# Tuning a minibinder against a restriction endonuclease S subunit

The target is restriction endonuclease subunit S from an unclassified Methylophaga, possibly just one domain of it.

Target sequence: MIKLNILLKDVLDISAGYPFRKKVEPVHKGVPVIQLKDVDLREGLNVKDLTLTELPYRAPSEWVENEDILFIAKGSQTFAVLVKGLEEQAVCTPHFFHLKVKSTQVLPAYIVWLLNQAPMQQYFDQVSEGKYSKLIKKSSLQNISLKLPALSIQEQIVSLSEDMQTQTKALEDIHKQRINKLTNLNEQAMGEE

Starting minibinder: GLEELYLAAVNANLDFIEAVEKAEGKPDDEKVKKALEKARKAAIAYLEAGGDAKKLRKDFAEFEKQMLTSMDDLTYYKEQKKVLDEVFDKYEDN

Predicted starting complex, target first:
Amino acid sequence: MIKLNILLKDVLDISAGYPFRKKVEPVHKGVPVIQLKDVDLREGLNVKDLTLTELPYRAPSEWVENEDILFIAKGSQTFAVLVKGLEEQAVCTPHFFHLKVKSTQVLPAYIVWLLNQAPMQQYFDQVSEGKYSKLIKKSSLQNISLKLPALSIQEQIVSLSEDMQTQTKALEDIHKQRINKLTNLNEQAMGEE
Amino acid sequence: GLEELYLAAVNANLDFIEAVEKAEGKPDDEKVKKALEKARKAAIAYLEAGGDAKKLRKDFAEFEKQMLTSMDDLTYYKEQKKVLDEVFDKYEDN
């Protein structure tokens, strides 16, 4: 079996976010816009309260759709999220690169996992510009060299990673509940004699 | 009106930038040539109507910077857009 040594651009189409020049102005009916506030490394993309806006320019050639990937190119952190749960086509702001898988040899969720792993995050730290707000160039993302495992291995990695995230979140919730109990006990004791 | 001509010029430029990205440096790409011609005509229409040449050039430059981050694409775009630079040069003198 021959492992394929590829560039990220060989399996993904990578494009800039929609070219908003001004603050996104909310409207009652419009196009959903994915902004930095809608993504979190642990929780992923939150689609429930996306801002709707009127697009100032023509419709994008590439809409953001489910199974696409959004990569934070500008911000305090750089990471990828999988697009899930959209009920209609969306756009993202220029803080993101929009990644659309164009090969049947890769799973979108596997690419998200890979981009978020420590070795890849160390690479992004090395190539990023700016002290407070990191900036990743499209070429730095495009030219990432990969050795793709078989789809079955990608599936196993994704499945295990999802199980681990679920377990980690459950433990964090329990830990938060216990911390709240300690805080409440201390506050109760301080309010008593 | 003037706002509609501005928007037409911006939209044509965005399409031209996208065509450049998709061409991946292919010389004499027909989609790039068509998109450039539309951008040139739309820019001229805006400028002939009294549009601000310096502002339009600046806006085109900002979209280029925002959308083209590959050195190869940027080089190819700059070679192709020379016709637009000539348009801006002409109207900025007025």
């Amino acid at each position: 079996m021959i492992k394929l040594n590829i560039l990220l651009k060989d399996v993904l189409d990578i494009s800039a976010g929609y070219p908003f020049r001004k603050k996104v102005e909310p409207v009652h009916k419009g196009v959903p816009v994915i902004q930095l506030k809608d993504v979190d490394l642990r929780e992923g993309l939150n689609v429930k309260d996306l801002t709707l806006t009127e697009l100032p320019y023509r419709a994008p050639s590439e809409w953001v759709e489910n199974e696409d990937i959004l990569f934070i190119a500008k911000g305090s952190q750089t990471f990828a999220v999988l697009v899930k749960g959209l009920e209609e086509q969306a756009v993202c702001t220029p803080h993101f690169f929009h990644l659309k898988v164009k090969s049947t040899q890769v799973l979108p969720a596997y690419i998200v996992w890979l981009l978020n792993q420590a070795p890849m995050q160390q690479y992004f730290d090395q190539v990023s510009e700016g002290k407070y707000s990191k900036l990743i160039k499209k070429s730095s993302l495009q030219n990432i060299s990969l050795k793709l495992p078989a789809l079955s291995i990608q599936e196993q990695i994704v499945s295990l990673s999802e199980d681990m995230q679920t377990q980690t979140k459950a433990l964090e919730d329990i830990h938060k509940q216990r911390i709240n109990k300690l805080t409440n006990l201390n506050e109760q004791a301080m309010g008593e004699e | 009106g003037l706002e509609e001509l501005y928007l037409a010029a911006v939209n044509a430029n965005l399409d031209f930038i996208e065509a450049v990205e998709k061409a991946e440096g292919k010389p004499d790409d027909e989609k790039v040539k068509k998109a450039l011609e539309k951008a040139r005509k739309a820019a001229i229409a805006y400028l002939e109507a009294g549009g601000d040449a310096k502002k339009l050039r600046k806006d085109f430059a900002e979209f280029e910077k925002q959308m083209l981050t590959s050195m190869d694409d940027l080089t190819y775009y700059k070679e192709q857009k020379k016709v637009l630079d000539e348009v801006f040069d002409k109207y900025e003198d007025n």

Every structure and binding outcome here is a computer prediction, not a measurement.

## Round 1: What does L7E/L14F do in the binder's first helix?

Result: Predicted binding is sharply reduced. In the starting design, our first baseline, both leucines rest against target Y57, and binder L14 also touches target P19 and R58. The variant cannot be placed reliably on the target. A charge or a bulky ring could each disturb this nonpolar packing, but the pair doesn't reveal which matters.

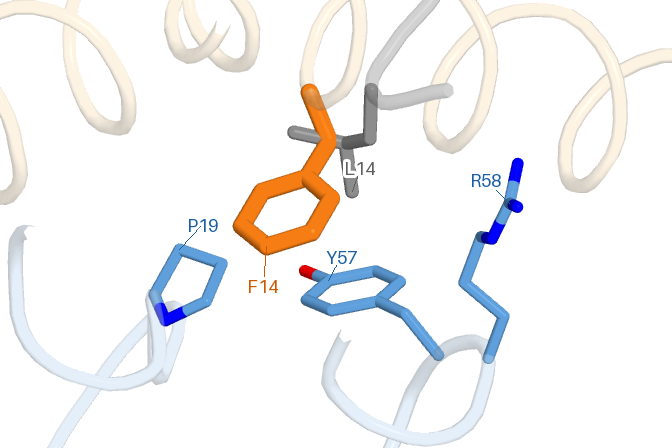
L14F beside target P19, Y57 and R58, with the old side chain gray, the new one orange and the target's residues blue. Throughout, dashed lines are the polar contacts of just the one model drawn; a bond that most other predictions lack is treated as absent in the text.

## Round 2: How does L14R, from nonpolar to positive, fare?

Result: It scores far below the baseline, again without a trustworthy binding geometry. Arginine would bring a charge to the leucine's spot against target P19 and Y57, right beside the positive R58. The site probably needs a nonpolar side chain.

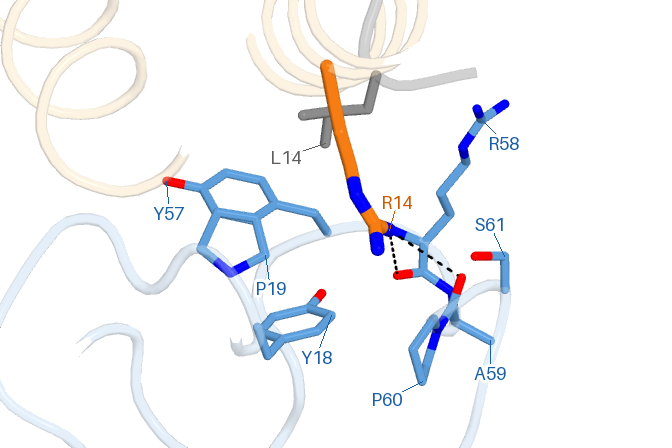
L14R among target residues including P19, Y57 and R58.

## Round 3: What happens with F63H in the third helix?

Result: The variant is predicted to bind more weakly. Binder F63 lies against target P19, R21 and Y57, whereas the histidine version has no dependable placement. Histidine keeps a ring but is more polar, which suggests that nonpolar character matters here.

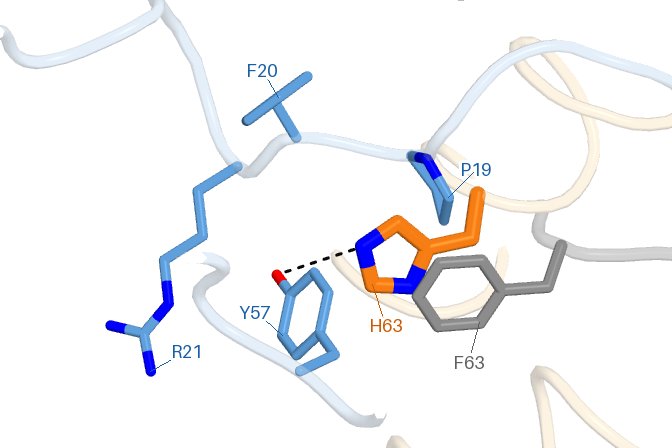
F63H with target P19, F20, R21 and Y57.

## Round 4: What does S70G change in the loop after the third helix?

Result: Computed binding goes up substantially, and S70G enters the baseline. The serine only grazed target Q142, while the glycine makes a backbone-to-backbone hydrogen bond with target K138. Glycine's small size and flexibility may let the loop settle against the target.

Elsewhere, binder E21 gains a hydrogen bond to the backbone of target A16, binder E24 gains one to target Q142, and binder D59 meets target R21. Binder F63 loses touch with target P19.

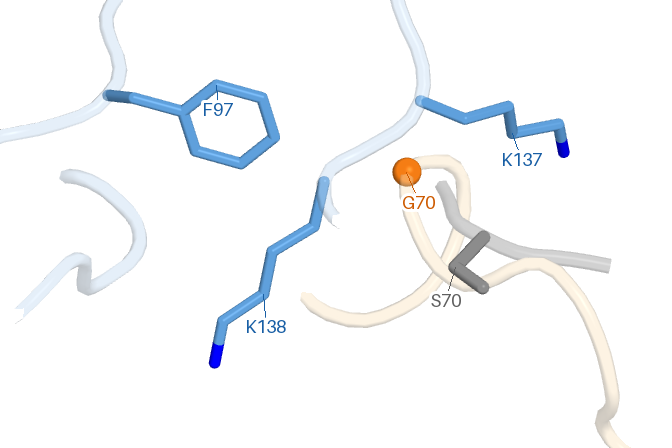
S70G near target F97, K137 and K138, with the old binder laid onto the new pose.

## Round 5: Does K65L, in the third helix, make a difference?

Result: It is predicted to destabilize the complex severely. Neither lysine nor leucine touches the target consistently, although a hydrogen bond from the backbone of binder L14 to target R58 disappears. The contacts don't explain so large a drop.

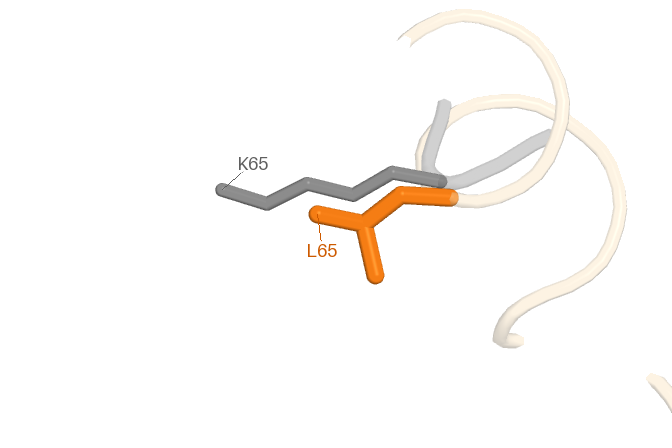
K65L, with no target residue close enough to be drawn.

## Round 6: What follows from D72Y in the loop?

Result: Predicted binding is reduced. Binder D72 sits against target K137 and hydrogen bonds to target S139, and tyrosine keeps neither contact. The backbones of binder T69 and M71 also lose their hydrogen bonds to target K137. A short, acidic side chain seems to help hold this stretch beside the lysine.

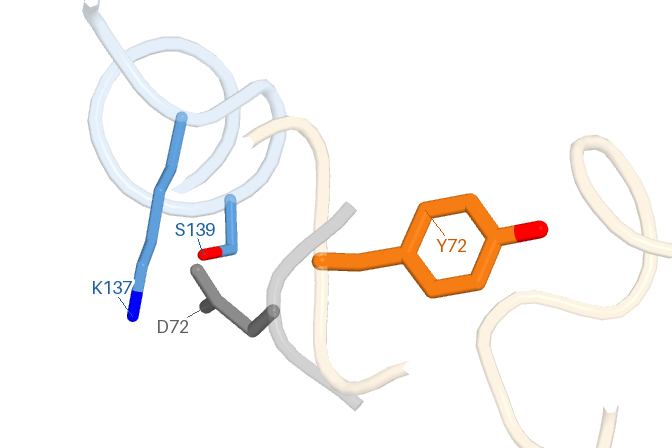
D72Y with target K137 and S139.

## Round 7: How do two aromatics, E18W/E21Y, compare in the first helix?

Result: The pair scores below the baseline. Binder E18 had a salt bridge to target R58 and a hydrogen bond to S61, while tryptophan simply leans on target R58, P60 and S61. Binder Y21 spreads across target I14, S15, A16, F97 and K138, but gives up the glutamate's salt bridge to K138 and hydrogen bond to A16. The added packing apparently cannot replace these polar interactions, though the two mutations can't be judged separately.

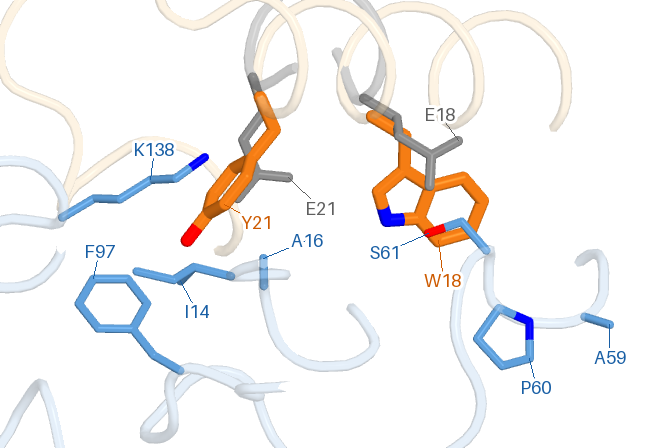
E18W and E21Y with target residues including A16, P60, S61, F97 and K138.

## Round 8: What is the effect of E24D/A45K?

Result: The variant is predicted to bind more tightly, so both mutations join the baseline. In the loop after the first helix, binder D24 keeps the hydrogen bond to target Q142 and adds a salt bridge to target K138. Position 45, in the binder's second helix, has no lasting target contact before or after.

Binder Y6 now hydrogen bonds to target R21 as binder D59 leaves it, and binder E21 rests on target S15. The new salt bridge is a plausible explanation, but neither mutation is tested alone.

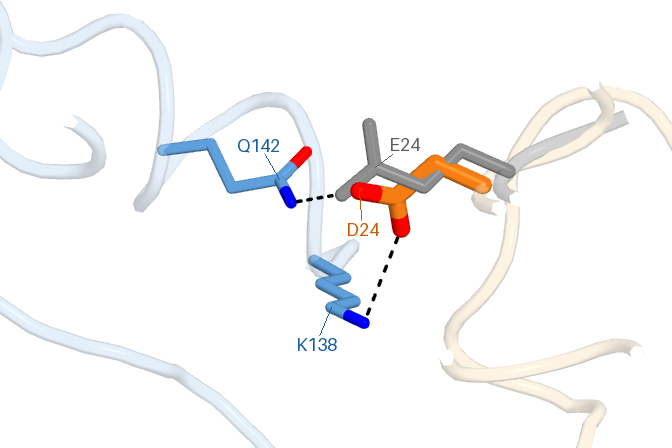
E24D beside target K138 and Q142.

## Round 9: Where does E21G/K22I, in the first helix, lead?

Result: Computed binding goes down steeply. Binder E21 engaged target S15, A16 and K138 through packing, hydrogen bonds and a salt bridge, while glycine only brushes K138. Binder K22 had just a glancing contact with target S61, and isoleucine has no consistent one.

Hydrogen bonds from binder Y6 to target R21, and from binder T69 and M71 to target K137, also vanish. Losing the glutamate is the likelier cause, and glycine may loosen the helix too, but K22I could contribute.

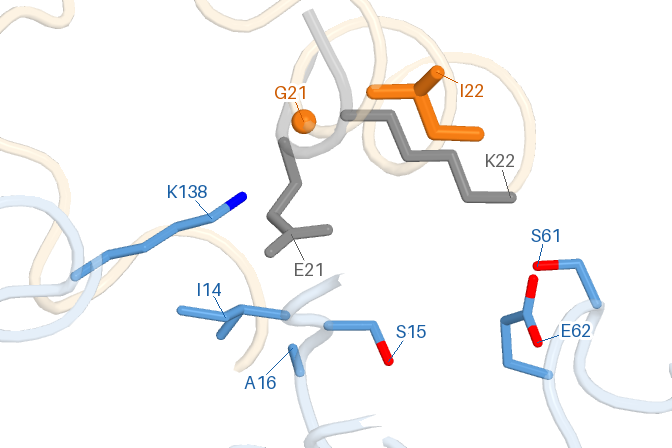
E21G and K22I with target residues including S15, A16, S61 and K138.

## Round 10: What do the tyrosines of N11Y/D15Y do in the first helix?

Result: This design scores far below the baseline, and its position on the target becomes uncertain. Both original residues hold target R58: binder N11 packs against it and hydrogen bonds to its backbone, while binder D15 forms a salt bridge. Two large rings probably disrupt that arrangement, although either might be mainly responsible.

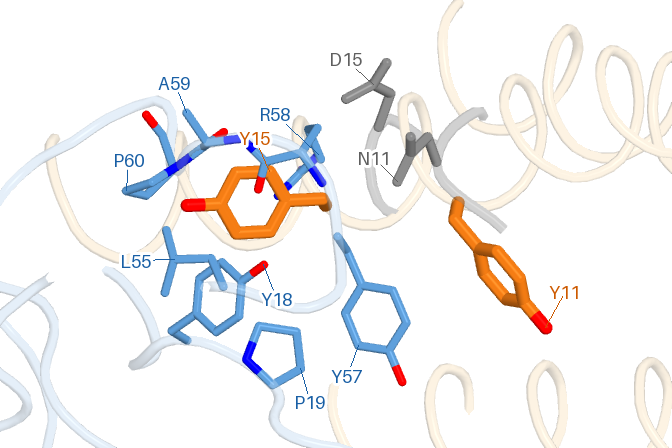
N11Y and D15Y near target P19, Y57 and R58, with the variant laid onto the earlier design's pose.

## Round 11: What if L14E/Q66L changes the first and third helices together?

Result: The variant is predicted to bind much more weakly. Binder E14 abandons the leucine's site on target P19, Y57 and R58 and forms a salt bridge with target R21. Binder L66 still touches target P19 and P94 and gains a backbone hydrogen bond to target K74, but loses the glutamine's bond to the backbone of target F20.

The first helix appears to shift, with binder V10 leaving target Y57 and binder N11 trading its hydrogen bond from target R58 to R21. This fits a nonpolar preference at position 14, though Q66L may share the blame.

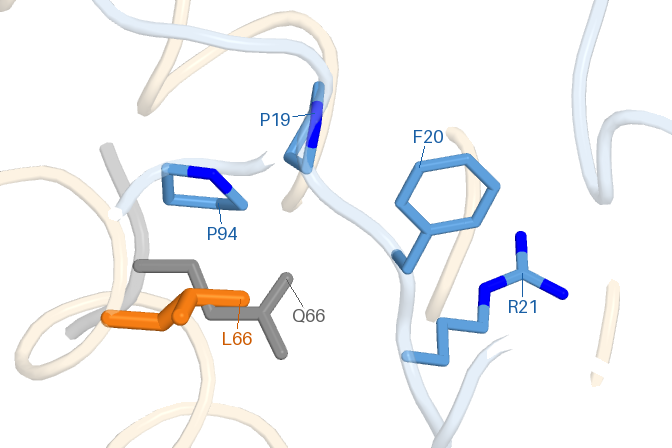
Q66L with target P19, F20, R21 and P94.

## Round 12: How does D24E/G70P play out in the binder's loops?

Result: Predicted binding is greatly reduced. Yet binder E24 retains the aspartate's links to target K138 and Q142, while binder P70 keeps the backbone hydrogen bond to K138 and adds packing on target F97. Target R21 loses its hydrogen bond from binder Y6, but also an unfavorable neighbor, the positive binder K55.

These contacts hardly account for the drop. Since E24 was present in earlier baselines, strain from the rigid proline is a reasonable but unproven guess.

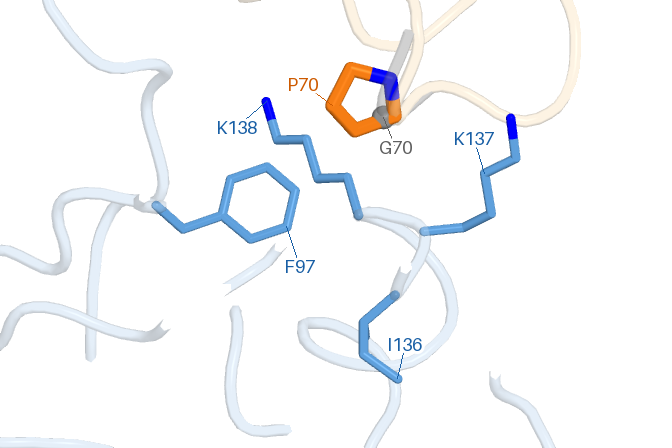
G70P beside target F97, I136, K137 and K138.

## Round 13: What does F63V do in the third helix?

Result: It is predicted to stabilize the complex, and F63V is carried into the baseline. Valine touches target Y57 just as phenylalanine did. Meanwhile, binder N11 gains packing on Y57, and binder E21 and M67 on target A16. A smaller side chain may let the helices sit closer to the target. Together with F63H, this suggests that the position needs to be nonpolar but needs no ring.

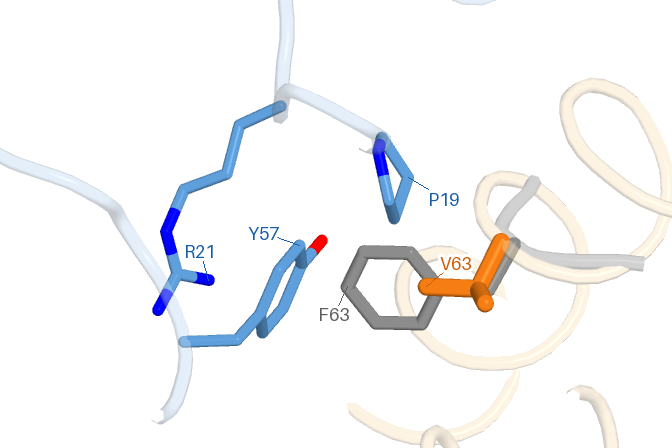
F63V with target P19, R21 and Y57.

## Round 14: What comes of E62D, a shorter acid in the third helix?

Result: Predicted binding is essentially unchanged, and the baseline keeps E62. The glutamate only skims target F20 and R21, and the aspartate skims R21 alone. Binder T69 picks up target K74 while binder N11 loses target Y57. Such a peripheral position seems indifferent to the acid's length.

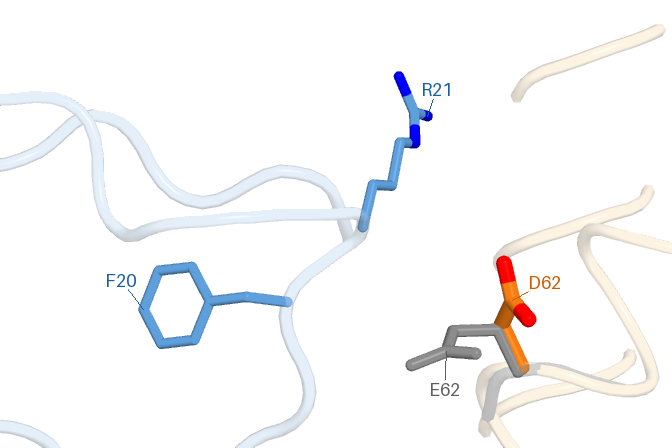
E62D near target F20 and R21.

## Round 15: How does E18N fare in the first helix?

Result: Computed binding goes down. Asparagine loses the glutamate's salt bridge to target R58 and hydrogen bond to target S61, leaving it no stable contact. Binder N11 also slips off target Y57, and binder L14 off target R58. Since asparagine is both shorter and neutral, either reach or charge could be responsible.

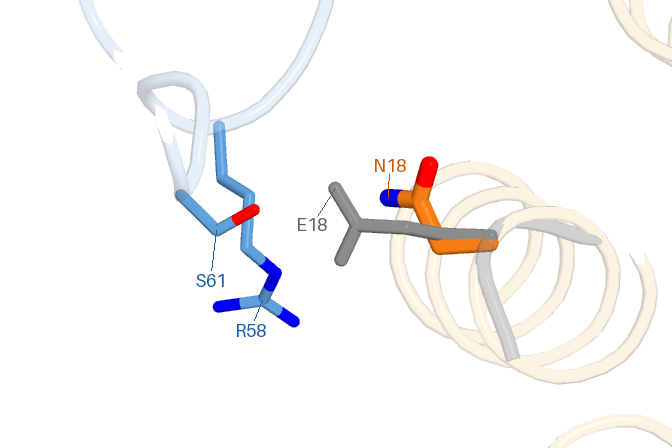
E18N with target R58 and S61.

## Round 16: And E18Q, at the same position?

Result: It scores below the baseline. Glutamine matches glutamate's length, but it has no salt bridge to target R58 and only grazes target S61. Packing on R58 passes from binder L14 to binder D15. With length preserved, the missing negative charge is the likely cause, consistent with the asparagine and tryptophan variants.

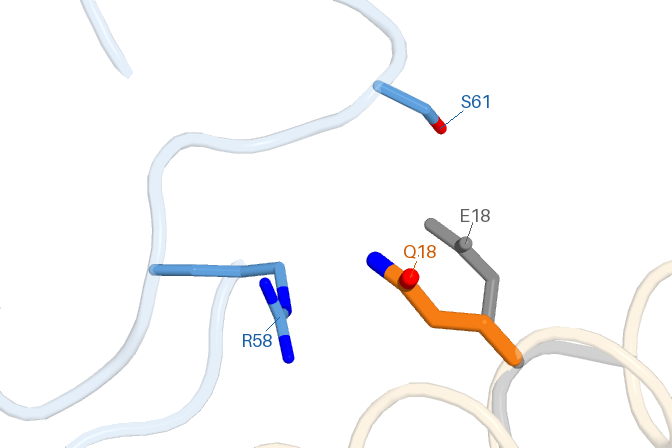
E18Q with target R58 and S61.

## What this target wants

The best design is the one from round 13, carrying E24D/A45K/F63V/S70G. It is predicted to bind much more tightly than the start, with a confidently modelled interface.

Final sequence: GLEELYLAAVNANLDFIEAVEKADGKPDDEKVKKALEKARKAAIKYLEAGGDAKKLRKDFAEVEKQMLTGMDDLTYYKEQKKVLDEVFDKYEDN

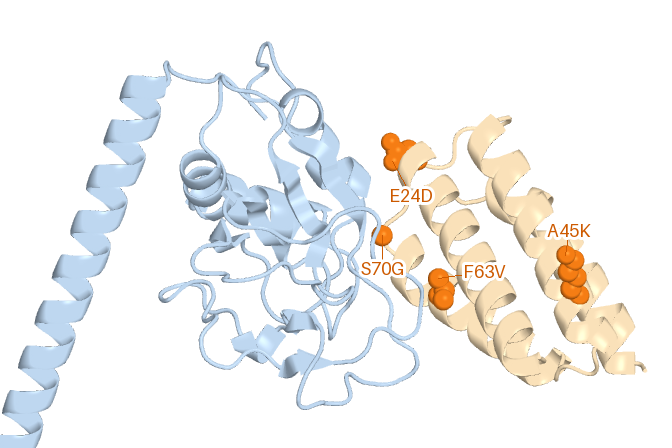
The whole final complex, with the target pale blue, the binder pale orange and side chains that differ from the start as orange spheres.

The predictions favor modestly sized nonpolar side chains around target P19 and Y57, supplied by binder V10, L14 and V63, with M67 reaching target P19 and A16. Avoid charge at binder position 14 and histidine at 63.

They also favor acids facing two positive target residues. Binder D15 and E18 pair with target R58, supported by a hydrogen bond from binder N11, while binder E21 and D24 pair with target K138. The evidence for charge is clearest at position 18, and designs that swap these acids for aromatics or glycine score lower.

Finally, the predictions favor backbone hydrogen bonds from binder T69, G70 and M71 to target K137 and K138, with glycine at 70 and a short acid at 72. Keep binder Q66, which bonds to the backbone of target F20. Be wary of proline at 70, tyrosine at 72 and leucine at 65, where computed binding falls even though the side chain has no consistent target contact.